# Designing a minibinder for a DUF4219 domain-containing protein from Austropuccinia psidii MF-1

Target sequence: MGNDFNPELSDKYKLTGSNYIDWKQRMRSLILIRGYYNMVTGQESPDKCAEQEKIDPDRKRIAYAIISLNCDIKIASHFDNKCNLNPTLLWTFLEEFYLPKTIQNQATYFSSFFLPLYLKET

Starting binder, 84 residues: SLIEKIVDEVLIIIMKELNDFYIIMQAFPKIVDIFKRSKGESNEEILEKLKKELKTFLKKNNFSKKTIEEVLKVMEEVVAEANQ

A model of the two together, with the target as the first chain:
């Protein structure tokens, strides 16, 4: 029966940067339908997360994949080895980087996120 | 630290002309890699490598002469301040 959950937005709705607000609204709907919103936004307590992972051990990977699938490939490709498939890290970065703020705050947040990750690679 | 300040100031100037995640993710690793390859070198030697590589990168990506000059100048200023 028509229970197809299609986690992929059409290409024109994938995250490119300037469309963040519209993208976020659509993504919130996809993530809510799957029941992952509180986990993705960091609103789920650690105890609740542990309970839910016993029932659904792939929930973090699935949520990460839903978010990543709906980013332009030029954006998504830079997170796969950096976020350890953690959907909360990816969601939080995209929000902090793309929400309207000064360019200075964008640059500072970007460097705070990525510089430790790149310096730890030898 | 020198690397943090160089990254922040250079990205700010680049983003003012073209605020594009893909461009930022090409410029940023170039800066980091120069610092990693240049352990033990003077700040002036690092500066010369940064100027050469970032000038080439910005020209390749069609950044304005004004932006290129601002990037080179801000790196000189940051290094000069670090040497005080």
């Amino acid at each position: 029966m028509g229970n197809d959950f299609n986690p992929e937005l059409s290409d024109k709705y994938k995250l490119t940067g300037s469309n963040y607000i519209d993208w976020k609204q659509r993504m919130r709907s996809l993530i809510l339908i799957r029941g992952y919103y509180n986990m993705v936004t960091g609103q789920e307590s650690p105890d609740k997360c542990a309970e839910q992972e016993k029932i659904d051990p792939d929930r973090k990977r699935i949520a990460y994949a839903i978010i990543s699938l709906n980013c332009d490939i030029k954006i998504a490709s830079h997170f796969d080895n950096k976020c350890n498939l953690n959907p909360t890290l990816l969601w939080t970065f995209l929000e902090e980087f793309y929400l309207p703020k000064t360019i200075q705050n964008q640059a500072t947040y970007f460097s705070s996120f990525f510089l430790p990750l790149y310096l730890k690679e030898t | 630290s020198l690397i943090e300040k160089i990254v922040d100031e250079v990205l700010i100037i680049i983003m003012k002309e073209l605020n594009d995640f893909y461009i930022i993710m090409q410029a940023f690793p170039k800066i980091v890699d120069i610092f990693k390859r240049s352990k033990g070198e003077s700040n002036e030697e690092i500066l010369e490598k940064l100027k050469k590589e970032l000038k080439t990168f910005l020209k390749k990506n069609n950044f304005s002469k004004k932006t290129i000059e601002e990037v080179l100048k801000v790196m000189e200023e940051v290094v000069a301040e670090a040497n005080q």

The site is helical and largely nonpolar. The binder's first helix lies along the target stretch from I103 to L115. Its second helix places F21 among target I75, H78, F79, F93, F97, F110 and F114, then runs on toward Y118 and L119. Every residue mentioned from 3 to 36 is the binder's, and every one from 72 upward is the target's.

All structures and outcomes here are computed predictions, not laboratory measurements. Each round is compared with the reference, the best design up to that point, beginning with the starting binder.

## Round 1

E4→R + M15→H sharply reduces predicted binding, and the variant has no reliable placement. In the reference, E4 touches L115 and M15 lies against I103, Q106 and A107. Histidine is more polar and less pliable than methionine and may fit poorly there, though the charge reversal at position 4 could also matter.

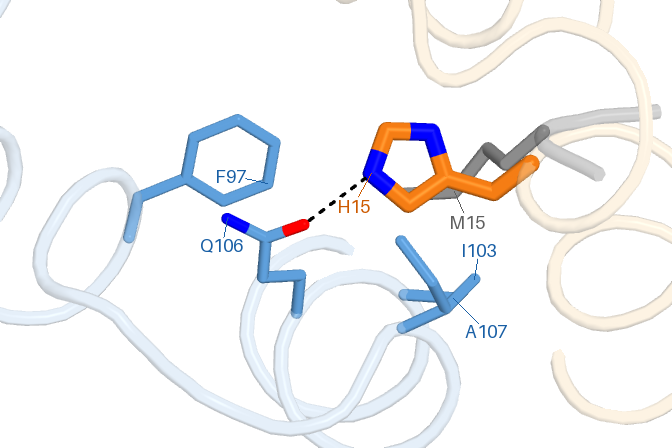
M15→H near target I103, Q106 and A107, with the old side chain gray, the new one orange and target residues blue, as in all close-ups. In every panel, a dashed line is a polar contact in that particular model; the text goes by what most predictions agree on, which may be fewer bonds.

## Round 2

I3→T + I24→A ranks far worse, leaving the binding mode uncertain. I3 rests on L115 and I24 on F110. Both replacements are smaller and less hydrophobic, so they probably cover these nonpolar target residues less well.

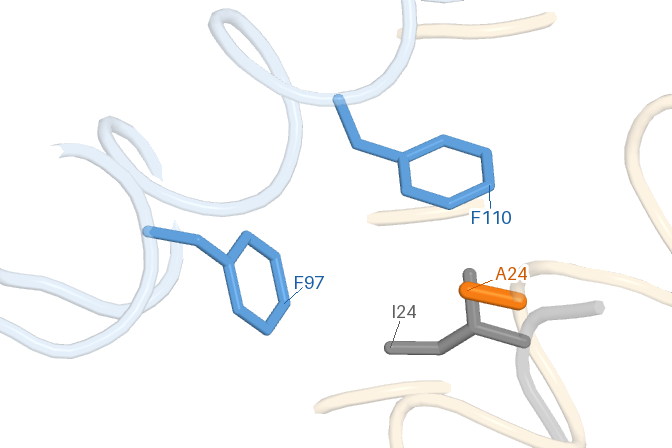
I24→A with target F97 and F110.

## Round 3

I24→N + F28→K is expected to hurt badly, and no dependable complex emerges. Both original residues contact F110, and F28 also reaches F114, L115 and Y118. Burying an amide and a charge against this greasy surface would cost them their water with little in return.

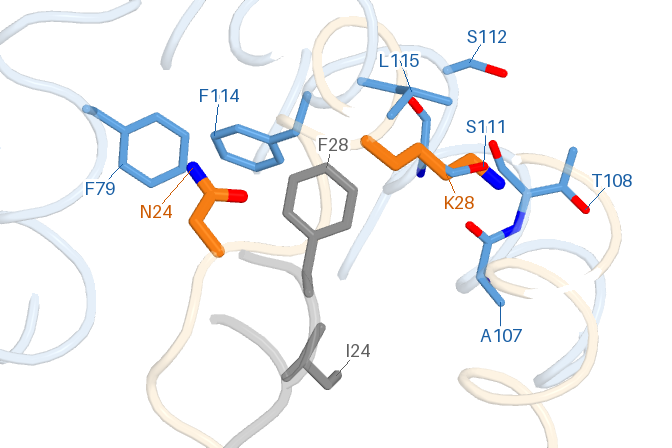
F28→K + I24→N laid onto the reference pose, with target residues including S111, F114 and L115.

## Round 4

With I12→K + N19→S, predicted affinity decreases steeply and the binder finds no settled position. I12 touches Q104, while N19, in the loop between the helices, hydrogen-bonds to Q106. Serine may be too short for that bond, and lysine puts a charge where a compact nonpolar group sat.

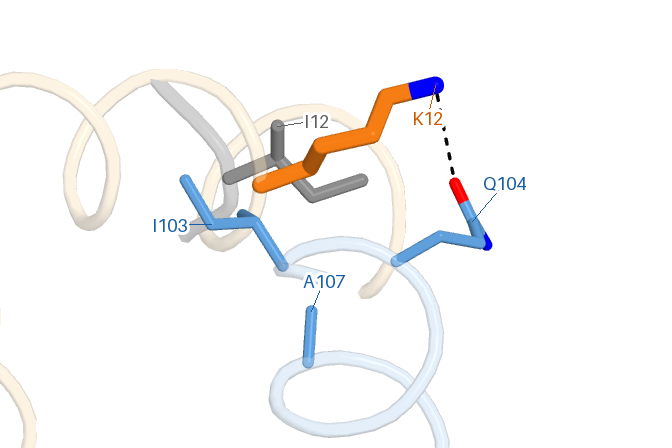
I12→K with target I103, Q104 and A107.

## Round 5

L11→W + M15→T comes out far behind in the prediction, with no trustworthy structure. Tryptophan may crowd F110, which L11 contacts. Threonine, short and branched, is unlikely to match methionine's reach across I103, Q106 and A107.

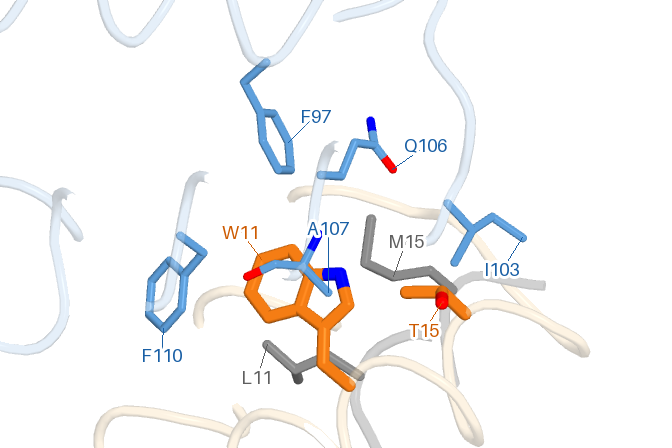
L11→W + M15→T with target I103, Q106, A107 and F110.

## Round 6

Y22→D + K36→R improves predicted binding, and both changes enter the reference. D22 keeps tyrosine's contact with K74 and adds a hydrogen bond to H78; a carboxylate plausibly suits that lysine and histidine pair. R36 retains the bond to the Y118 backbone, gives up the one to the E121 backbone and touches T122 instead of L119. I12 also gains A107. The benefit cannot be assigned to either change alone.

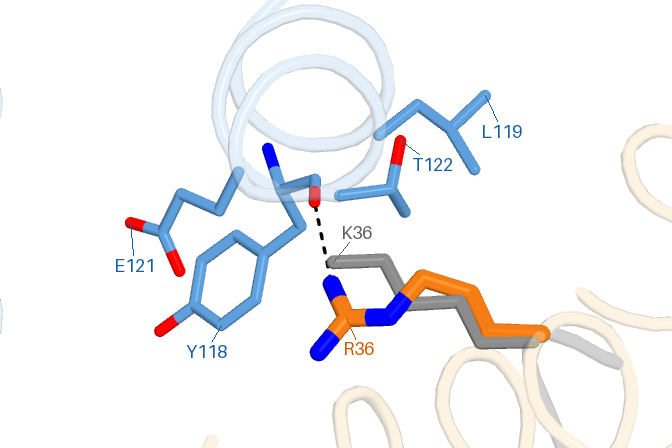
K36→R with target Y118, L119, E121 and T122.

## Round 7

D22→Y + V32→Y ranks much worse. Y22 still meets K74 but lacks the bond to H78. Where V32 only grazes the target, Y32 lies against Y118 and L119 and hydrogen-bonds to the Y118 backbone. Meanwhile R36 loses its bond to that backbone, M25 loses Y118 and I12 loses A107. These scattered losses may outweigh the local gain.

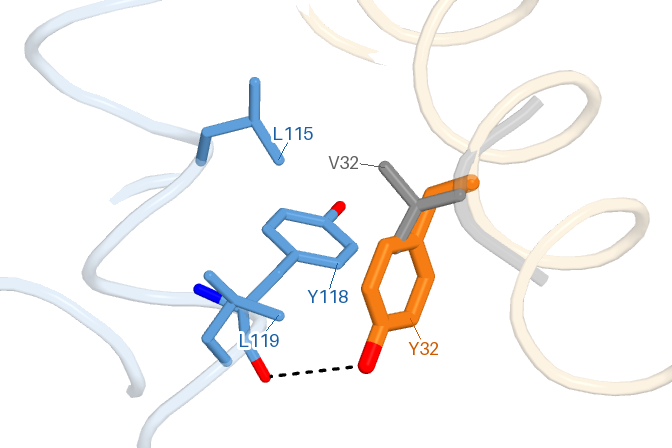
V32→Y with target L115, Y118 and L119.

## Round 8

M25→N + R36→K greatly reduces predicted binding, and the model cannot place the binder with confidence. R36 contacts T122 and the Y118 backbone, but lysine already served there in the starting design. Suspicion therefore falls on N25, a short polar replacement for a methionine that spans H78, F110, F114 and Y118.

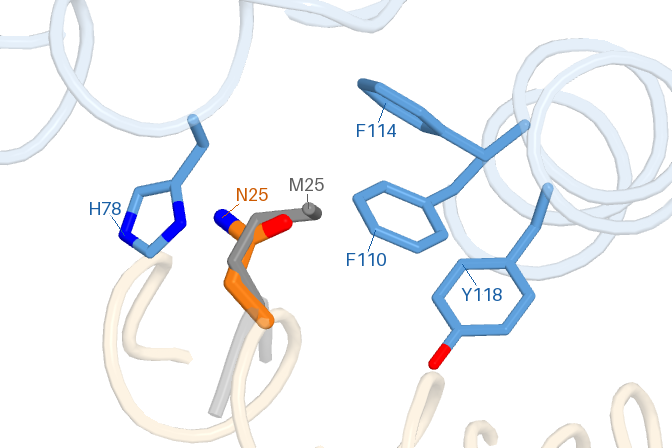
M25→N with target H78, F110, F114 and Y118.

## Round 9

D22→R + F28→E falls far behind in the prediction and yields no credible pose. Arginine brings a positive charge toward K74 in place of the aspartate bonded to H78. Glutamate puts a negative one where F28 meets F110, F114, L115 and Y118. Either mismatch could be responsible.

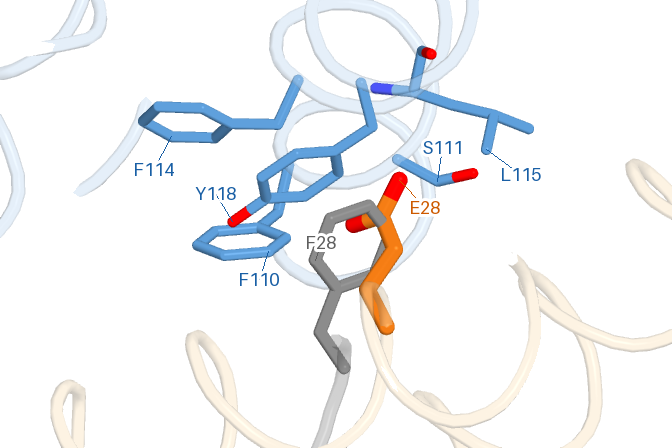
F28→E with target F110, F114, L115 and Y118.

## Round 10

For I12→M + D22→F, predicted affinity decreases markedly, although the binder stays docked. M12 keeps Q104 but trades A107 for I103. F22 touches K74 and cannot hydrogen-bond to H78. These modest shifts do not clearly explain so large a drop.

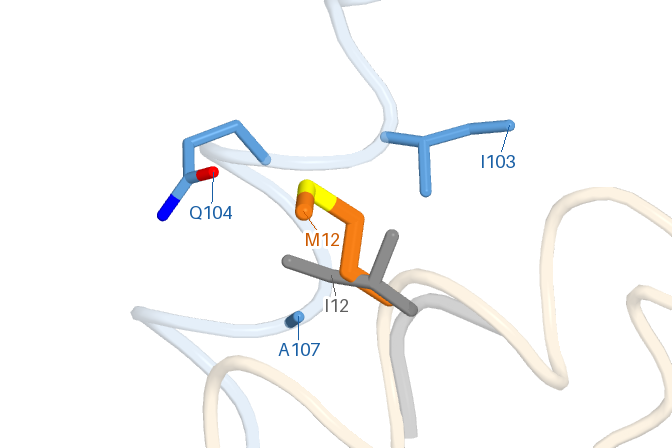
I12→M with target I103, Q104 and A107.

## Round 11

D22→Y + P29→L comes out ahead in the prediction and becomes the reference. Y22 again keeps K74 without the H78 bond, and L29 touches Y118 as proline did. I24 gains F97, while M15 loses F97 and M25 loses Y118.

The contacts offer no obvious cause. Proline lacks the backbone NH that a helix uses for hydrogen bonding, so leucine may steady the second helix. Since D22→Y also appears in round 7, the contrast suggests that its partner change matters.

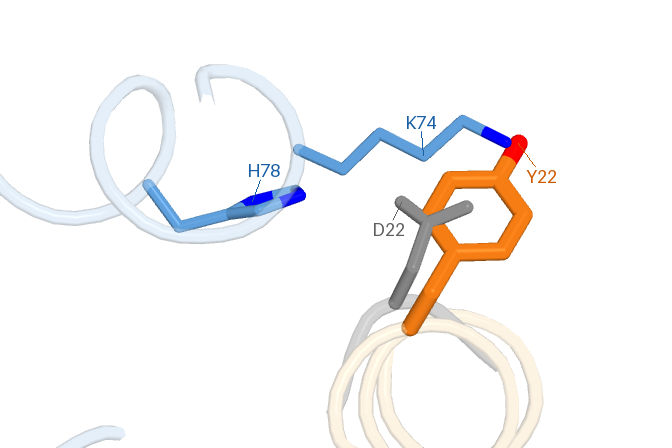
D22→Y with target K74 and H78.

## Round 12

F21→W + F28→L is expected to hurt severely, and the pose becomes unreliable. F21 sits in the pocket lined by I75, H78 and several phenylalanines, where tryptophan may be too bulky. Leucine offers less surface than F28 to the patch from F110 to Y118.

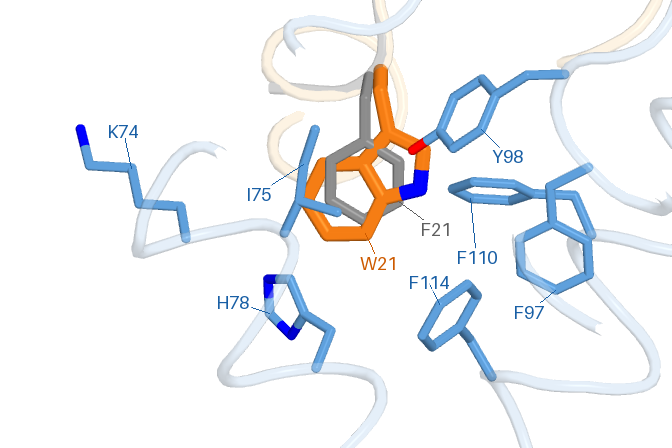
F21→W with target residues including I75, H78, F97, F110 and F114.

## Round 13

K16→F + M25→F ranks far below the reference, with no convincing docked arrangement. K16 touches I103, and M25 fits against H78, F110 and F114. A rigid ring may not follow that surface as methionine does, though the new ring at position 16 may share the blame.

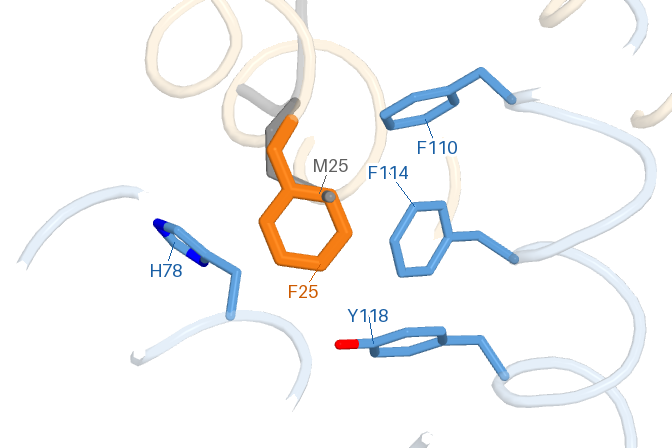
M25→F with target H78, F110, F114 and Y118.

## Round 14

E4→D + F21→L reduces predicted binding. D4 keeps the L115 contact. L21 still touches I75, F97 and F110 but no longer reaches H78, F79, F93 or F114. Nearby, M15 gains F97, M25 gains I75 and L29 gains H78, while I24 loses F97. The neighbors appear to adjust around an underfilled pocket without making up for the missing ring.

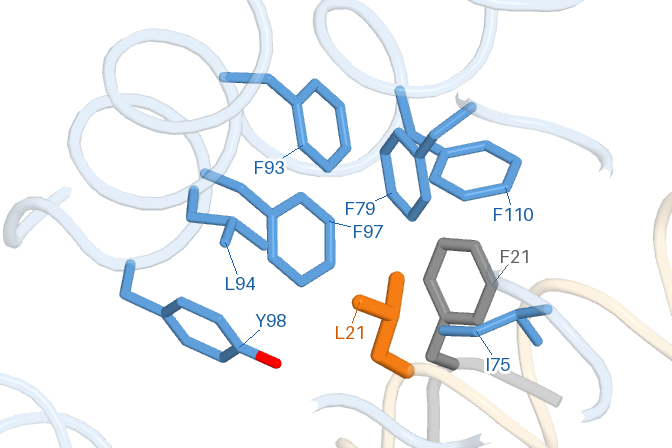
F21→L with target residues including I75, F79, F93, F97 and F110.

## Round 15

D8→A + F28→L lowers predicted affinity substantially. A8 cannot make aspartate's hydrogen bond to S111 and only brushes that residue and A107. L28 holds F110 and Y118 but lets go of F114 and L115. M15 also loses I103, and F21 loses F97. Reduced coverage at position 28 is a plausible cause, though it is not tested alone.

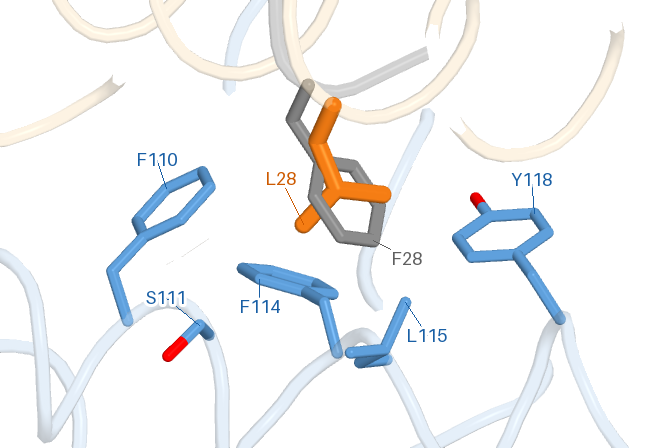
F28→L with target F110, F114, L115 and Y118.

## Round 16

M15→Q + I24→M leaves predicted binding much reduced and the complex poorly defined. Glutamine is about as long as methionine but brings a polar tip to the I103, Q106 and A107 surface. At position 24, a flexible chain replaces the branched one bracing F97 and F110. Both could loosen the fit.

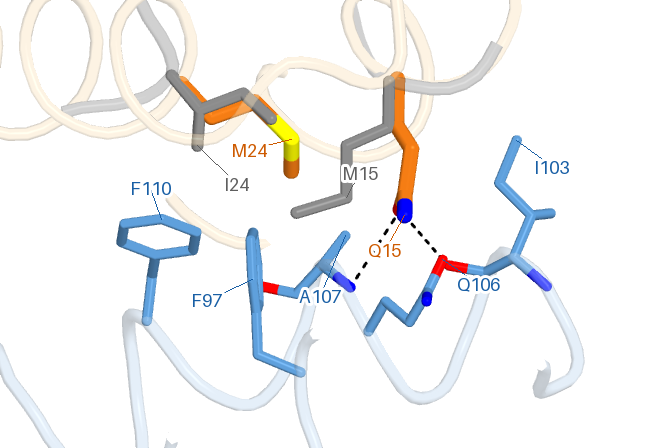
M15→Q + I24→M with target F97, I103, Q106, A107 and F110.

## Round 17

With D8→Q + V32→Y, predicted affinity increases, and the reference takes on both changes. Q8 gives up the S111 hydrogen bond and only skims A107, T108 and S111. Y32 turns valine's marginal contact into packing against Y118 and L119, plus a hydrogen bond to the Y118 backbone. R36 loses a salt bridge with E121.

Y32 looks like the source of the gain, yet it makes the same contacts in round 7, which ranks far worse. Its value may depend on L29 or Q8, both absent then.

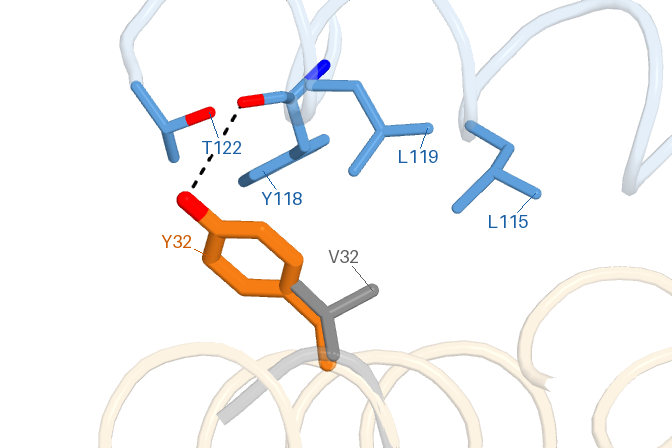
V32→Y with target L115, Y118, L119 and T122.

## Round 18

V7→G + Y22→F ranks much worse and has no well-supported pose. V7 hardly reaches S111, but glycine tends to destabilize helices, so the damage may lie within the binder. F22 removes the hydroxyl from the ring beside K74. Phenylalanine here also accompanies the drop in round 10, so it cannot be cleared.

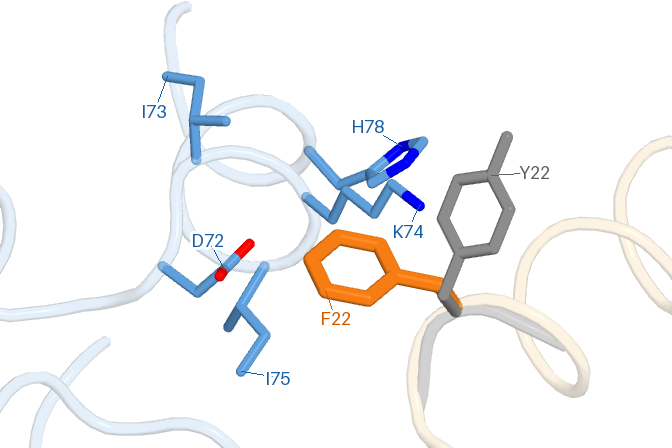
Y22→F laid onto the reference pose, with target K74, I75 and H78.

## Round 19

E4→M + I24→M is expected to hurt considerably. M4 keeps L115 and adds S111, M24 retains F97 and F110, and I12 loses A107. The contacts leave the size of the drop unexplained. As in round 16, methionine may be a poor substitute for isoleucine's compact shape.

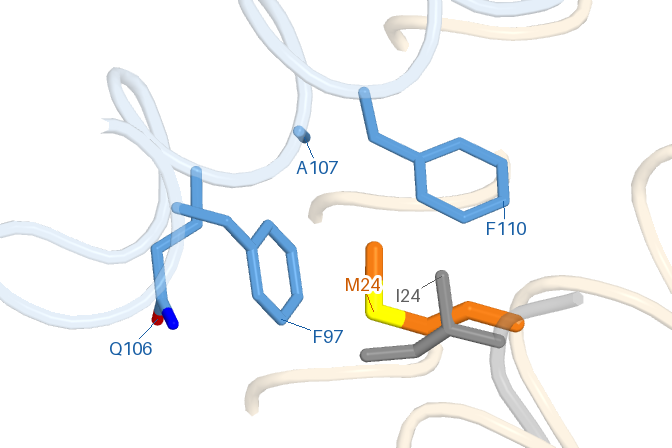
I24→M with target F97, Q106, A107 and F110.

## The final design

The best design overall comes from round 17. It differs from the start by D8→Q + P29→L + V32→Y + K36→R, ranks far better and has a confidently predicted interface.

Final sequence: SLIEKIVQEVLIIIMKELNDFYIIMQAFLKIYDIFRRSKGESNEEILEKLKKELKTFLKKNNFSKKTIEEVLKVMEEVVAEANQ

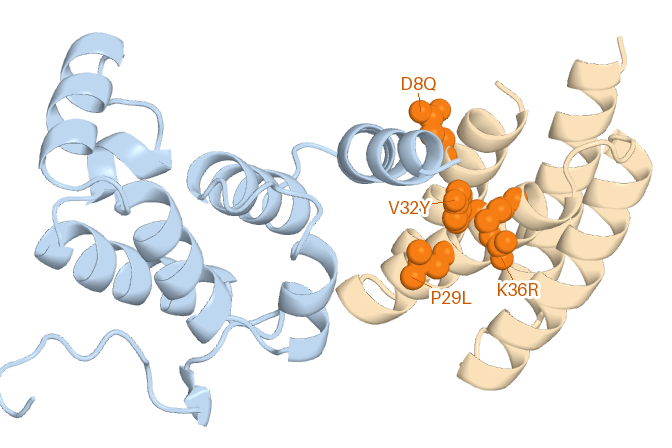
The final complex, with the target pale blue, the binder pale orange and side chains that differ from the start as orange spheres.

## What this target wants

The predictions favor a close-fitting hydrophobic face around target F110, though paired changes make each position's preference an inference. Binder F21 fills the aromatic pocket, and F28 covers F110, F114, L115 and Y118. Around them, the favored residues are compact L11 and I24 and flexible M15 and M25. Toward the edges, I3 and E4 meet L115, I12 meets Q104 and A107, and N19 supplies an amide for Q106.

The best-ranked design pairs helix-friendly L29 with Y32 against target Y118 and L119. Position 22, beside K74, appears in improved designs as either tyrosine or aspartate. The hydrogen bonds to H78 and S111 seem dispensable.

The predictions argue against polar or charged replacements at binder positions 15, 24, 25 and 28, against larger rings at 11, 21 and 25, and against shrinking F21 or F28. Even methionine for I12 or I24 appears only in variants that rank far worse, so shape seems to matter as well as hydrophobicity.